Refining a minibinder against a TlpA family disulfide reductase

The starting design is a helical minibinder of 93 residues, and its target is a TlpA family protein disulfide reductase from Cytophagales.

Target sequence: MIKPATLFLATFLLTVMSYAQVASDLPAMHVTGLDGKNFSVKSLKGKTVVVMFQPDCDHCQREATQIQENIAAFKPYQLYFITTATSAEIKKFAAEYKLNTYANVHFGTTTLGDILGTYGPIETPSLYIYNADGRLVKKFNGEANIHVVKKHL

Starting binder: SEAERRVREVLDRYGVPPEASRLIMLAAASLRAFLKASAGMSDEEVQEIFEAYMAVVKSALQLTMPTGAAARIYAEIREILEEMKAEERRKLQ

Co-folded model of the target and the binder:
């Protein structure tokens, strides 16, 4: 006989793992841009790269440097850097890594619950490449070699 | 449980935000319940599930704590939960 608490806890794990499968297409995750406006990731059009990061994370800082140094390879894509950090922290990061100078690079903030509910457990940084139809091409969980990332762009 | 009490103490000591703390405590409780019901499962199967729970803990910390603190807190919580896993598995032998 399965006790109610055991069933509830097993359901919790399955729910978390089910949300990871939803991330195979551009997901319905709400993000607040630096202009204060909310948008859904699912509404994004064209080739898209989503980068989950934290401004004080050294792996994220390295990946941001590598992306900036290789920004030409991302020209066909809209890049969205998404975090749970504050707008002020994001603006400082974007300026420090010179990512605030490209029209195809965007920053936004969301919540822990939104990220986990949408993408499941992630490491920072993580990077998701979506084609023009909004389908996932490649996912990198943790810092990725920029030359490997570029092979999928 | 003693593991859950120890995890709560770590979260409180480092000032982990309530949202992350609630999720981590739920994950710890769920893991404990899973381990108690894991008779008949191979160590490999149990380890896969254990790592899934630890991935949730790691994400919650990485997304809410300064990077250095997140790593230290994760290491402390992982040690507690590894001990809990070993104890619960021993009880099933």
């Amino acid at each position: 006989m399965i006790k109610p608490a055991t069933l509830f806890l097993a359901t919790f794990l399955l729910t978390v793992m089910s949300y990871a499968q939803v991330a195979s297409d551009l997901p319905a995750m709400h993000v607040t841009g630096l202009d204060g406006k909310n948008f859904s990731v699912k509404s994004l059009k064209g080739k898209t790269v989503v980068v989950m990061f934290q401004p004080d994370c050294d792996h994220c800082q390295r990946e941001a440097t590598q992306i900036q140094e290789n920004i030409a390879a991302f020209k066909p894509y809209q890049l969205y850097f998404i975090t749970t950090a504050t707008s002020a922290e994001i603006k400082k990061f974007a300026a420090e890594y010179k990512l605030n100078t490209y029209a195809n690079v965007h920053f936004g903030t969301t919540t822990l619950g939104d990220i986990l509910g949408t993408y499941g457990p992630i490491e920072t940084p993580s990077l998701y490449i979506y084609n023009a139809d909004g389908r996932l091409v490649k996912k990198f969980n943790g810092e990725a070699n920029i030359h490997v990332v570029k092979k999928h762009l | 449980s003693e593991a859950e009490r120890r995890v709560r103490e770590v979260l409180d000591r480092y000032g982990v935000p309530p949202e992350a703390s609630r999720l981590i405590m739920l994950a710890a409780a769920s893991l404990r319940a899973f381990l108690k019901a894991s008779a008949g499962m191979s160590d490999e199967e149990v380890q896969e599930i254990f790592e899934a729970y630890m991935a949730v803990v790691k994400s919650a910390l990485q997304l809410t704590m300064p990077t250095g603190a997140a790593a230290r807190i994760y290491a402390e919580i992982r040690e507690i939960l590894e001990e809990m896993k070993a104890e619960e598995r021993r009880k099933l032998q």

Every structure and outcome here is computed by a prediction model, and none has been confirmed by experiment.

Helix 3 of the binder makes much of the contact. Its L63 nestles among target T84, L112, I115 and I122, while S59 and Q62 hydrogen-bond to the target backbone at I122 and T124. Binder A55 rests on target P121, and binder K58 forms a salt bridge with target E123. From helix 4, T67 reaches target D56 and C57, while helix 2 leans on target L9 and F12.

Step 1. Q: Is the A29M variant predicted to bind more strongly than the starting design? A: No, it appears comparable. This helix 2 alanine only grazes target L9, and the longer methionine finds no lasting partner. The starting design stays.

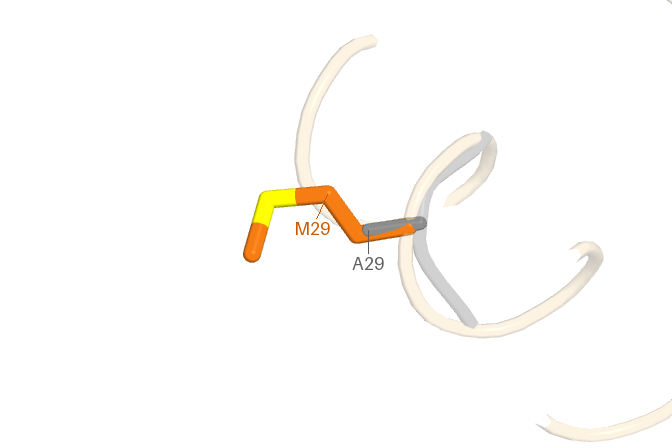
A29M, with no target residue near enough to draw; close-ups show old side chains in gray, new ones in orange and target residues in blue. Only one of the repeated predictions is pictured each time, with dashes for its possible hydrogen bonds; the text follows the consensus of the predictions, so the two can differ.

Step 2. Q: Does S59L make the association less stable? A: Yes, it is predicted to be far less stable. Serine sits against target P121 and hydrogen-bonds to the I122 backbone, whereas the leucine variant cannot be placed reliably. Leucine is bulkier and has no hydroxyl, and either difference could matter. Serine stays.

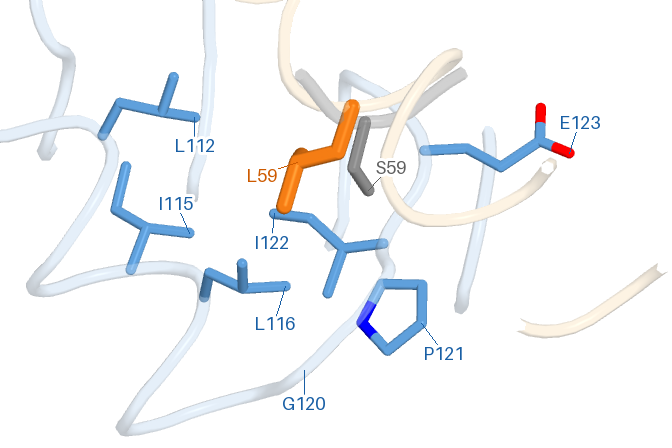
S59L beside target L116, P121, I122 and E123.

Step 3. Q: How does A55L/T67S change affinity? A: It probably raises it, according to the model. Leucine covers target P121 as alanine did, and serine preserves threonine's contacts with target D56 and C57. Elsewhere, binder Q62 gains a hydrogen bond to target T124 and binder L26 meets target F8, though the K58 salt bridge is lost. Neither mutation can be credited alone, and both carry forward.

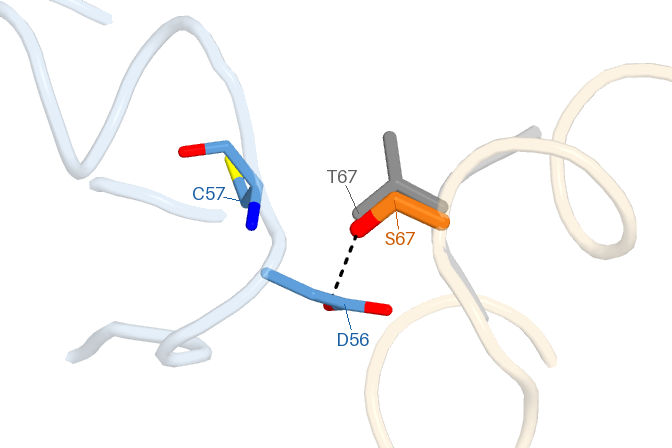
T67S beside target D56 and C57.

Step 4. Q: How does the L63H variant bind compared with the best design so far? A: It is predicted to bind far more weakly. Histidine adds a hydrogen bond to target Q54 but gives up leucine's packing against T84 and I122. A polar ring seems a poor match for this largely hydrophobic pocket, and leucine stays.

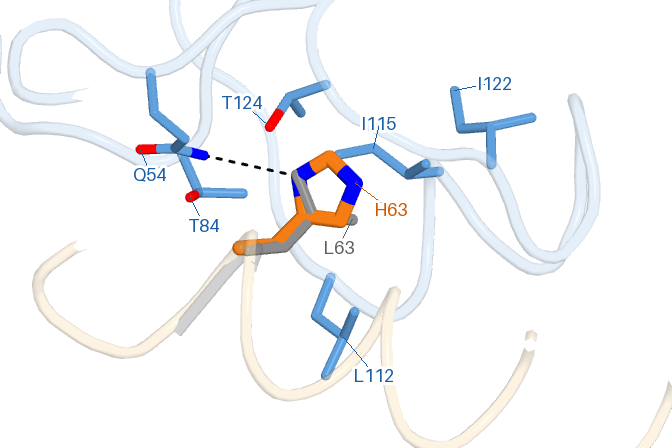
L63H among target Q54, T84, L112, I115 and I122.

Step 5. Q: Does L23Y favor or disfavor binding? A: It favors binding in the prediction. On helix 2, leucine only brushes target L116, while tyrosine lies against F12, L112 and L116. The larger ring probably covers hydrophobic surface that leucine cannot reach. L23Y is kept.

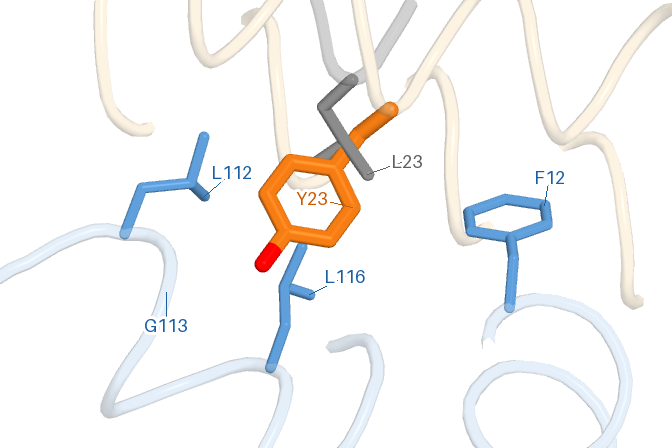
L23Y with target F12, L112, G113 and L116.

Step 6. Q: In which direction does Y23I/L63E push binding? A: Sharply downward, the model predicts. No dependable bound arrangement emerges, so there are no new contacts to read. Burying a charge in leucine's pocket is a plausible cost, but losing the tyrosine ring may also contribute. Both are discarded.

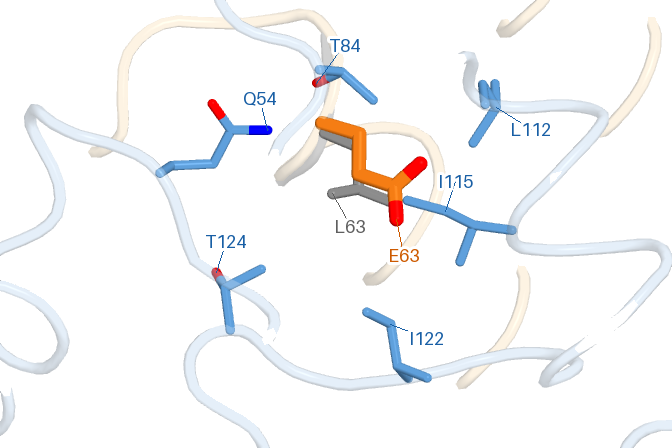
L63E, laid onto the earlier design's pose, among target T84, L112, I115 and I122.

Step 7. Q: Is A20M/L63M/P66L predicted to bind more strongly? A: No, it appears to bind much more weakly. Binder A20 and P66 lie at the fringe, near target L112 and D56 respectively, while L63 fills the pocket. The variant's placement is uncertain. Altered pocket packing or the loss of a loop-stiffening proline could be responsible, and none of the three is kept.

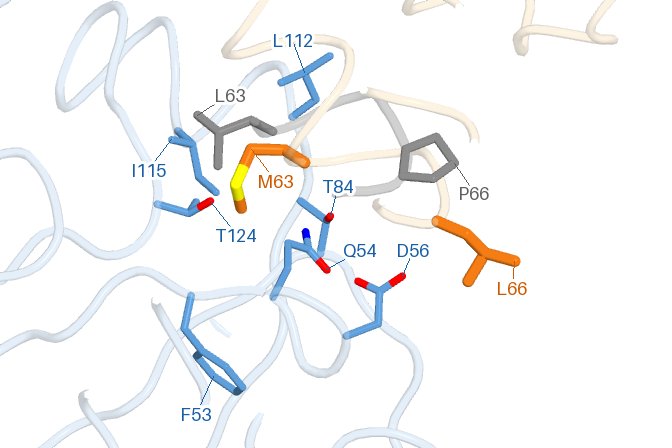
L63M and P66L with target Q54, D56, T84, L112 and I115.

Step 8. Q: Does A60I make the association less stable? A: Yes, the modelled association weakens. This helix 3 alanine hardly reaches target L112, whereas isoleucine presses on L112 and L116. However, binder E19 loses its contacts with target L112 and G113, which suggests that the extra bulk nudges helix 2 aside. Alanine stays.

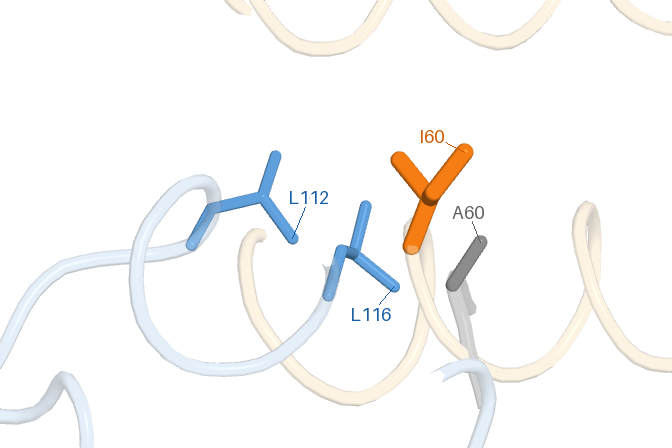
A60I beside target L112 and L116.

Step 9. Q: How does L26Q/Y53K/G68K change affinity? A: It is predicted to raise it. Binder L26 gives up its packing against target F8, L9 and F12, Y53 loses a glancing touch on target L13 and M17, and position 68 has no steady partner before or after. The contacts do not explain the gain, though polar side chains may suit these sites if they face solvent. All three carry forward.

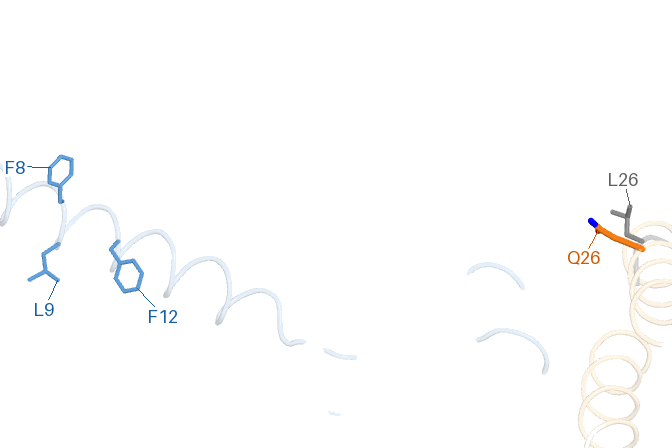
L26Q with target F8, L9 and F12.

Step 10. Q: How does L55K/S59N bind compared with the best design so far? A: Far more weakly, by prediction. Lysine still touches target P121, and asparagine keeps the hydrogen bond to I122. Yet binder V56 and K58 lose their packing, and Q62 loses its bond to the target T124 backbone. The pair may shift how helix 3 sits, and it is dropped.

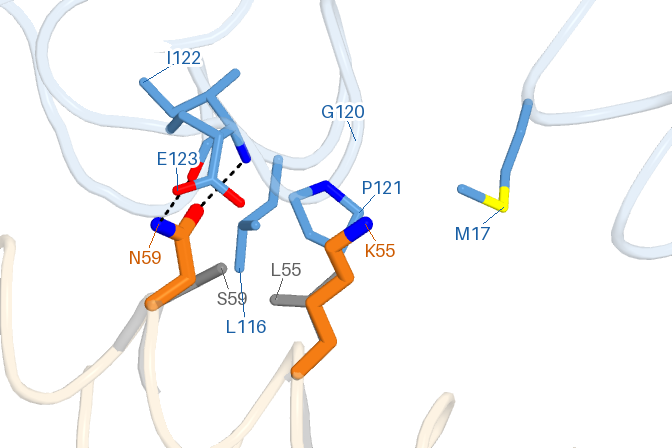
S59N and L55K near target P121, I122 and E123, with the old binder laid onto the new pose.

Step 11. Q: Does M54L favor or disfavor binding? A: It does neither in the model. Although position 54 is on helix 3, neither side chain holds a contact with the target, which likely explains the indifference. Methionine stays.

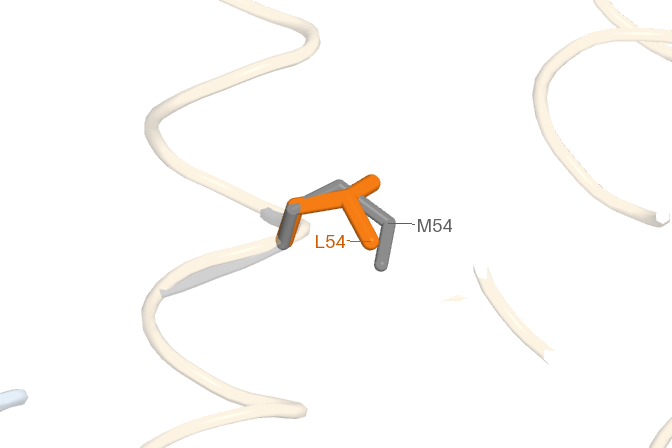
M54L, with no target residue close enough to show.

Step 12. Q: In which direction does V56N/L63M push binding? A: Predicted binding falls steeply. Asparagine still meets target P121, but puts a polar group where valine offered a hydrophobic one. Methionine stays in the pocket, gaining target T83 and losing I122. Either change could be costly, and neither is kept.

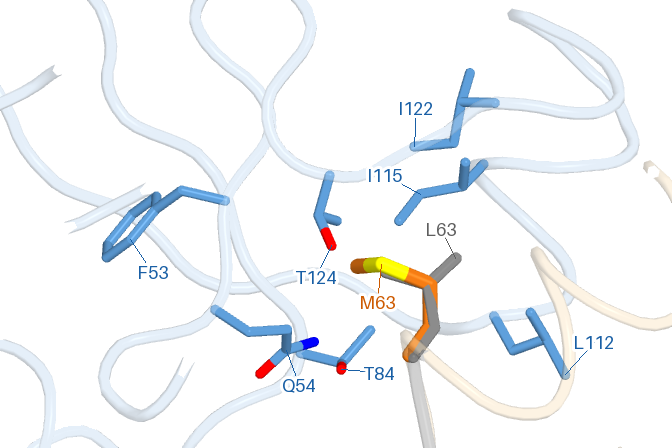
L63M among target Q54, T84, L112, I115 and I122.

Step 13. Q: Is K58M/L63T predicted to bind more strongly? A: No, it appears far weaker. Methionine loses lysine's contact with target E123. Threonine holds on to target T84 but no longer packs against Q54, L112, I115 or I122. An underfilled pocket is a likely cause, although K58M may share the blame. Both are dropped.

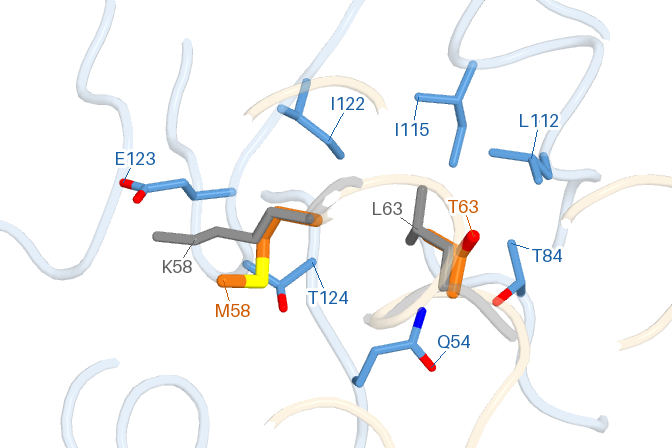
L63T and K58M with target T84, L112, I115, I122 and E123.

Step 14. Q: Does Q62N/L63F make the association less stable? A: No, computed stability is about the same. Asparagine loses glutamine's hydrogen bonds to target T124, while its backbone bonds to Q54. Phenylalanine keeps most of the pocket contacts, including target I122, and trades L112 for T124. Gains and losses may cancel, and the best design so far stands.

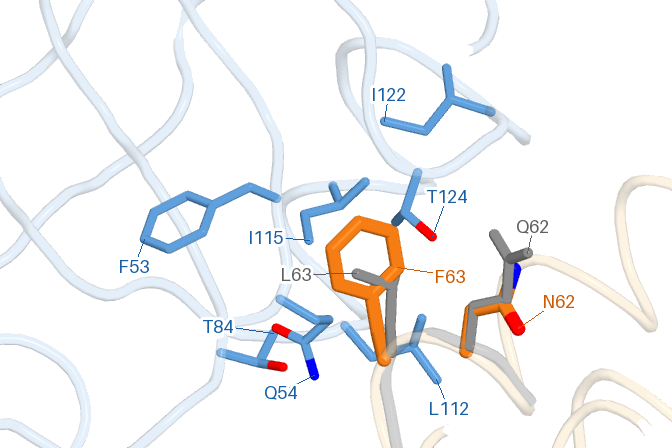
L63F and Q62N with target Q54, T84, I115, I122 and T124.

Step 15. Q: How does Y23L/L55R/Q62R change affinity? A: It is expected to lower it greatly. Binder R62 forms a salt bridge with target E123 but gives up the hydrogen bonds to T124. Position 23 loses target L116, and position 55 retains only P121. The new charge pair apparently cannot offset these losses, and the set is discarded.

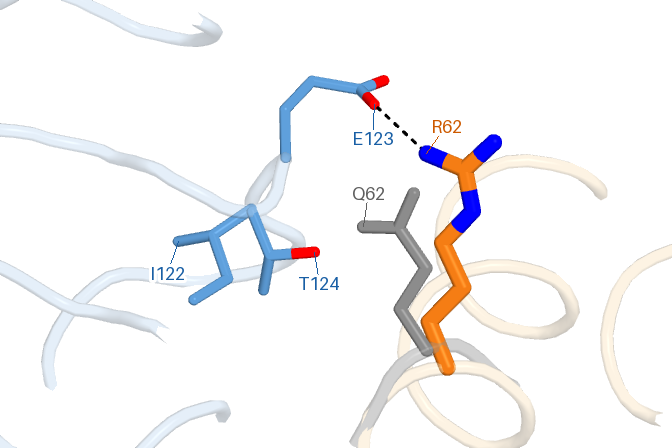
Q62R beside target I122, E123 and T124.

Step 16. Q: How does L55A bind compared with the best design so far? A: It is predicted to bind about as well. Alanine loses leucine's contact with target E123 but still rests on P121, so a large side chain seems unnecessary here. With no gain, leucine stays.

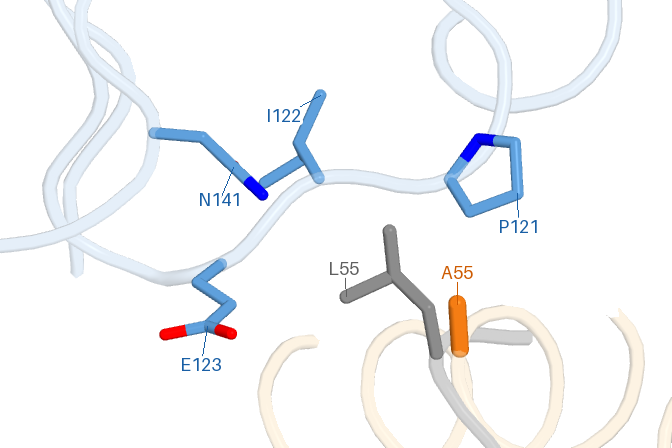
L55A near target P121, I122, E123 and N141.

Step 17. Q: Does Q62M/L63F/S67T favor or disfavor binding? A: Neither, as far as the prediction shows. Methionine forfeits the hydrogen bonds to target T124, while phenylalanine again packs against both I122 and T124. Threonine adds a hydrogen bond to target D56 and touches C57. These exchanges may balance out, and none is adopted.

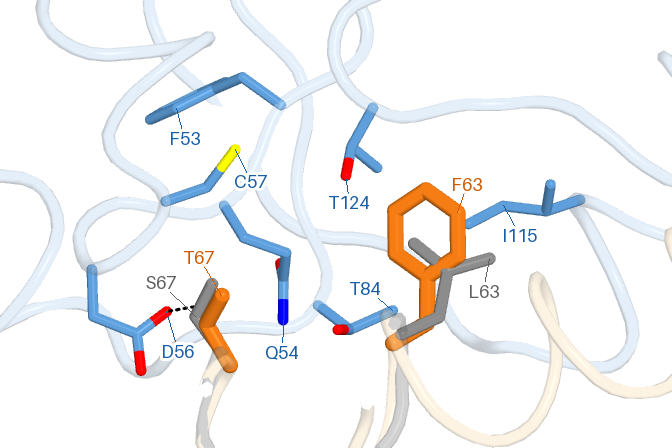
L63F and S67T with target Q54, D56, C57, T84, I115 and T124.

The best design overall comes from step 9. It carries L23Y/L26Q/Y53K/A55L/T67S/G68K and is predicted to bind far better than the starting design.

Final binder: SEAERRVREVLDRYGVPPEASRYIMQAAASLRAFLKASAGMSDEEVQEIFEAKMLVVKSALQLTMPSKAAARIYAEIREILEEMKAEERRKLQ

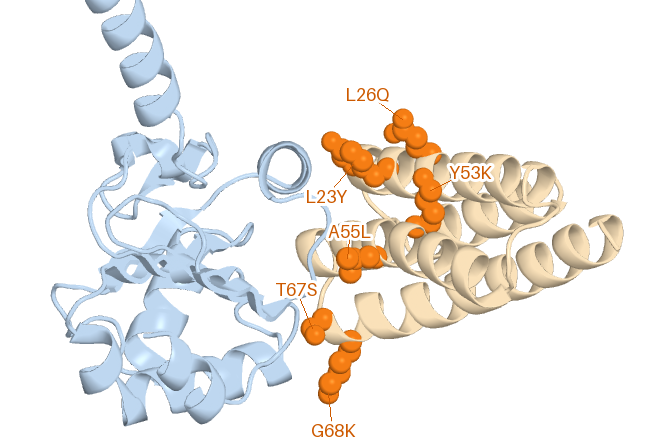
The final complex, with the target in pale blue, the binder in pale orange and the side chains changed from the start as orange spheres.

So what does this target want? The predictions favor a hydrophobic side chain at binder position 63 that fills the pocket around target T84, L112, I115 and I122. Leucine serves, and phenylalanine is tolerated alongside changes at 62. Histidine is strongly disfavored, as are the variants with glutamate, threonine or methionine, though those all carry other mutations.

Along the target loop from P121 to T124, the predictions favor a small hydrogen-bonding serine at binder position 59, with nonpolar residues at 55 and 56 against the proline. Binder Q62 bonds to target T124, but can give way to asparagine or methionine when 63 is phenylalanine. On the flanks, the models favor tyrosine at 23 over target L112 and L116, accept serine or threonine at 67 beside target D56, and prefer the polar set at 26, 53 and 68, taken together. They argue against extra bulk at 59 and 60 and, less certainly, against positive charge at 55 or 62.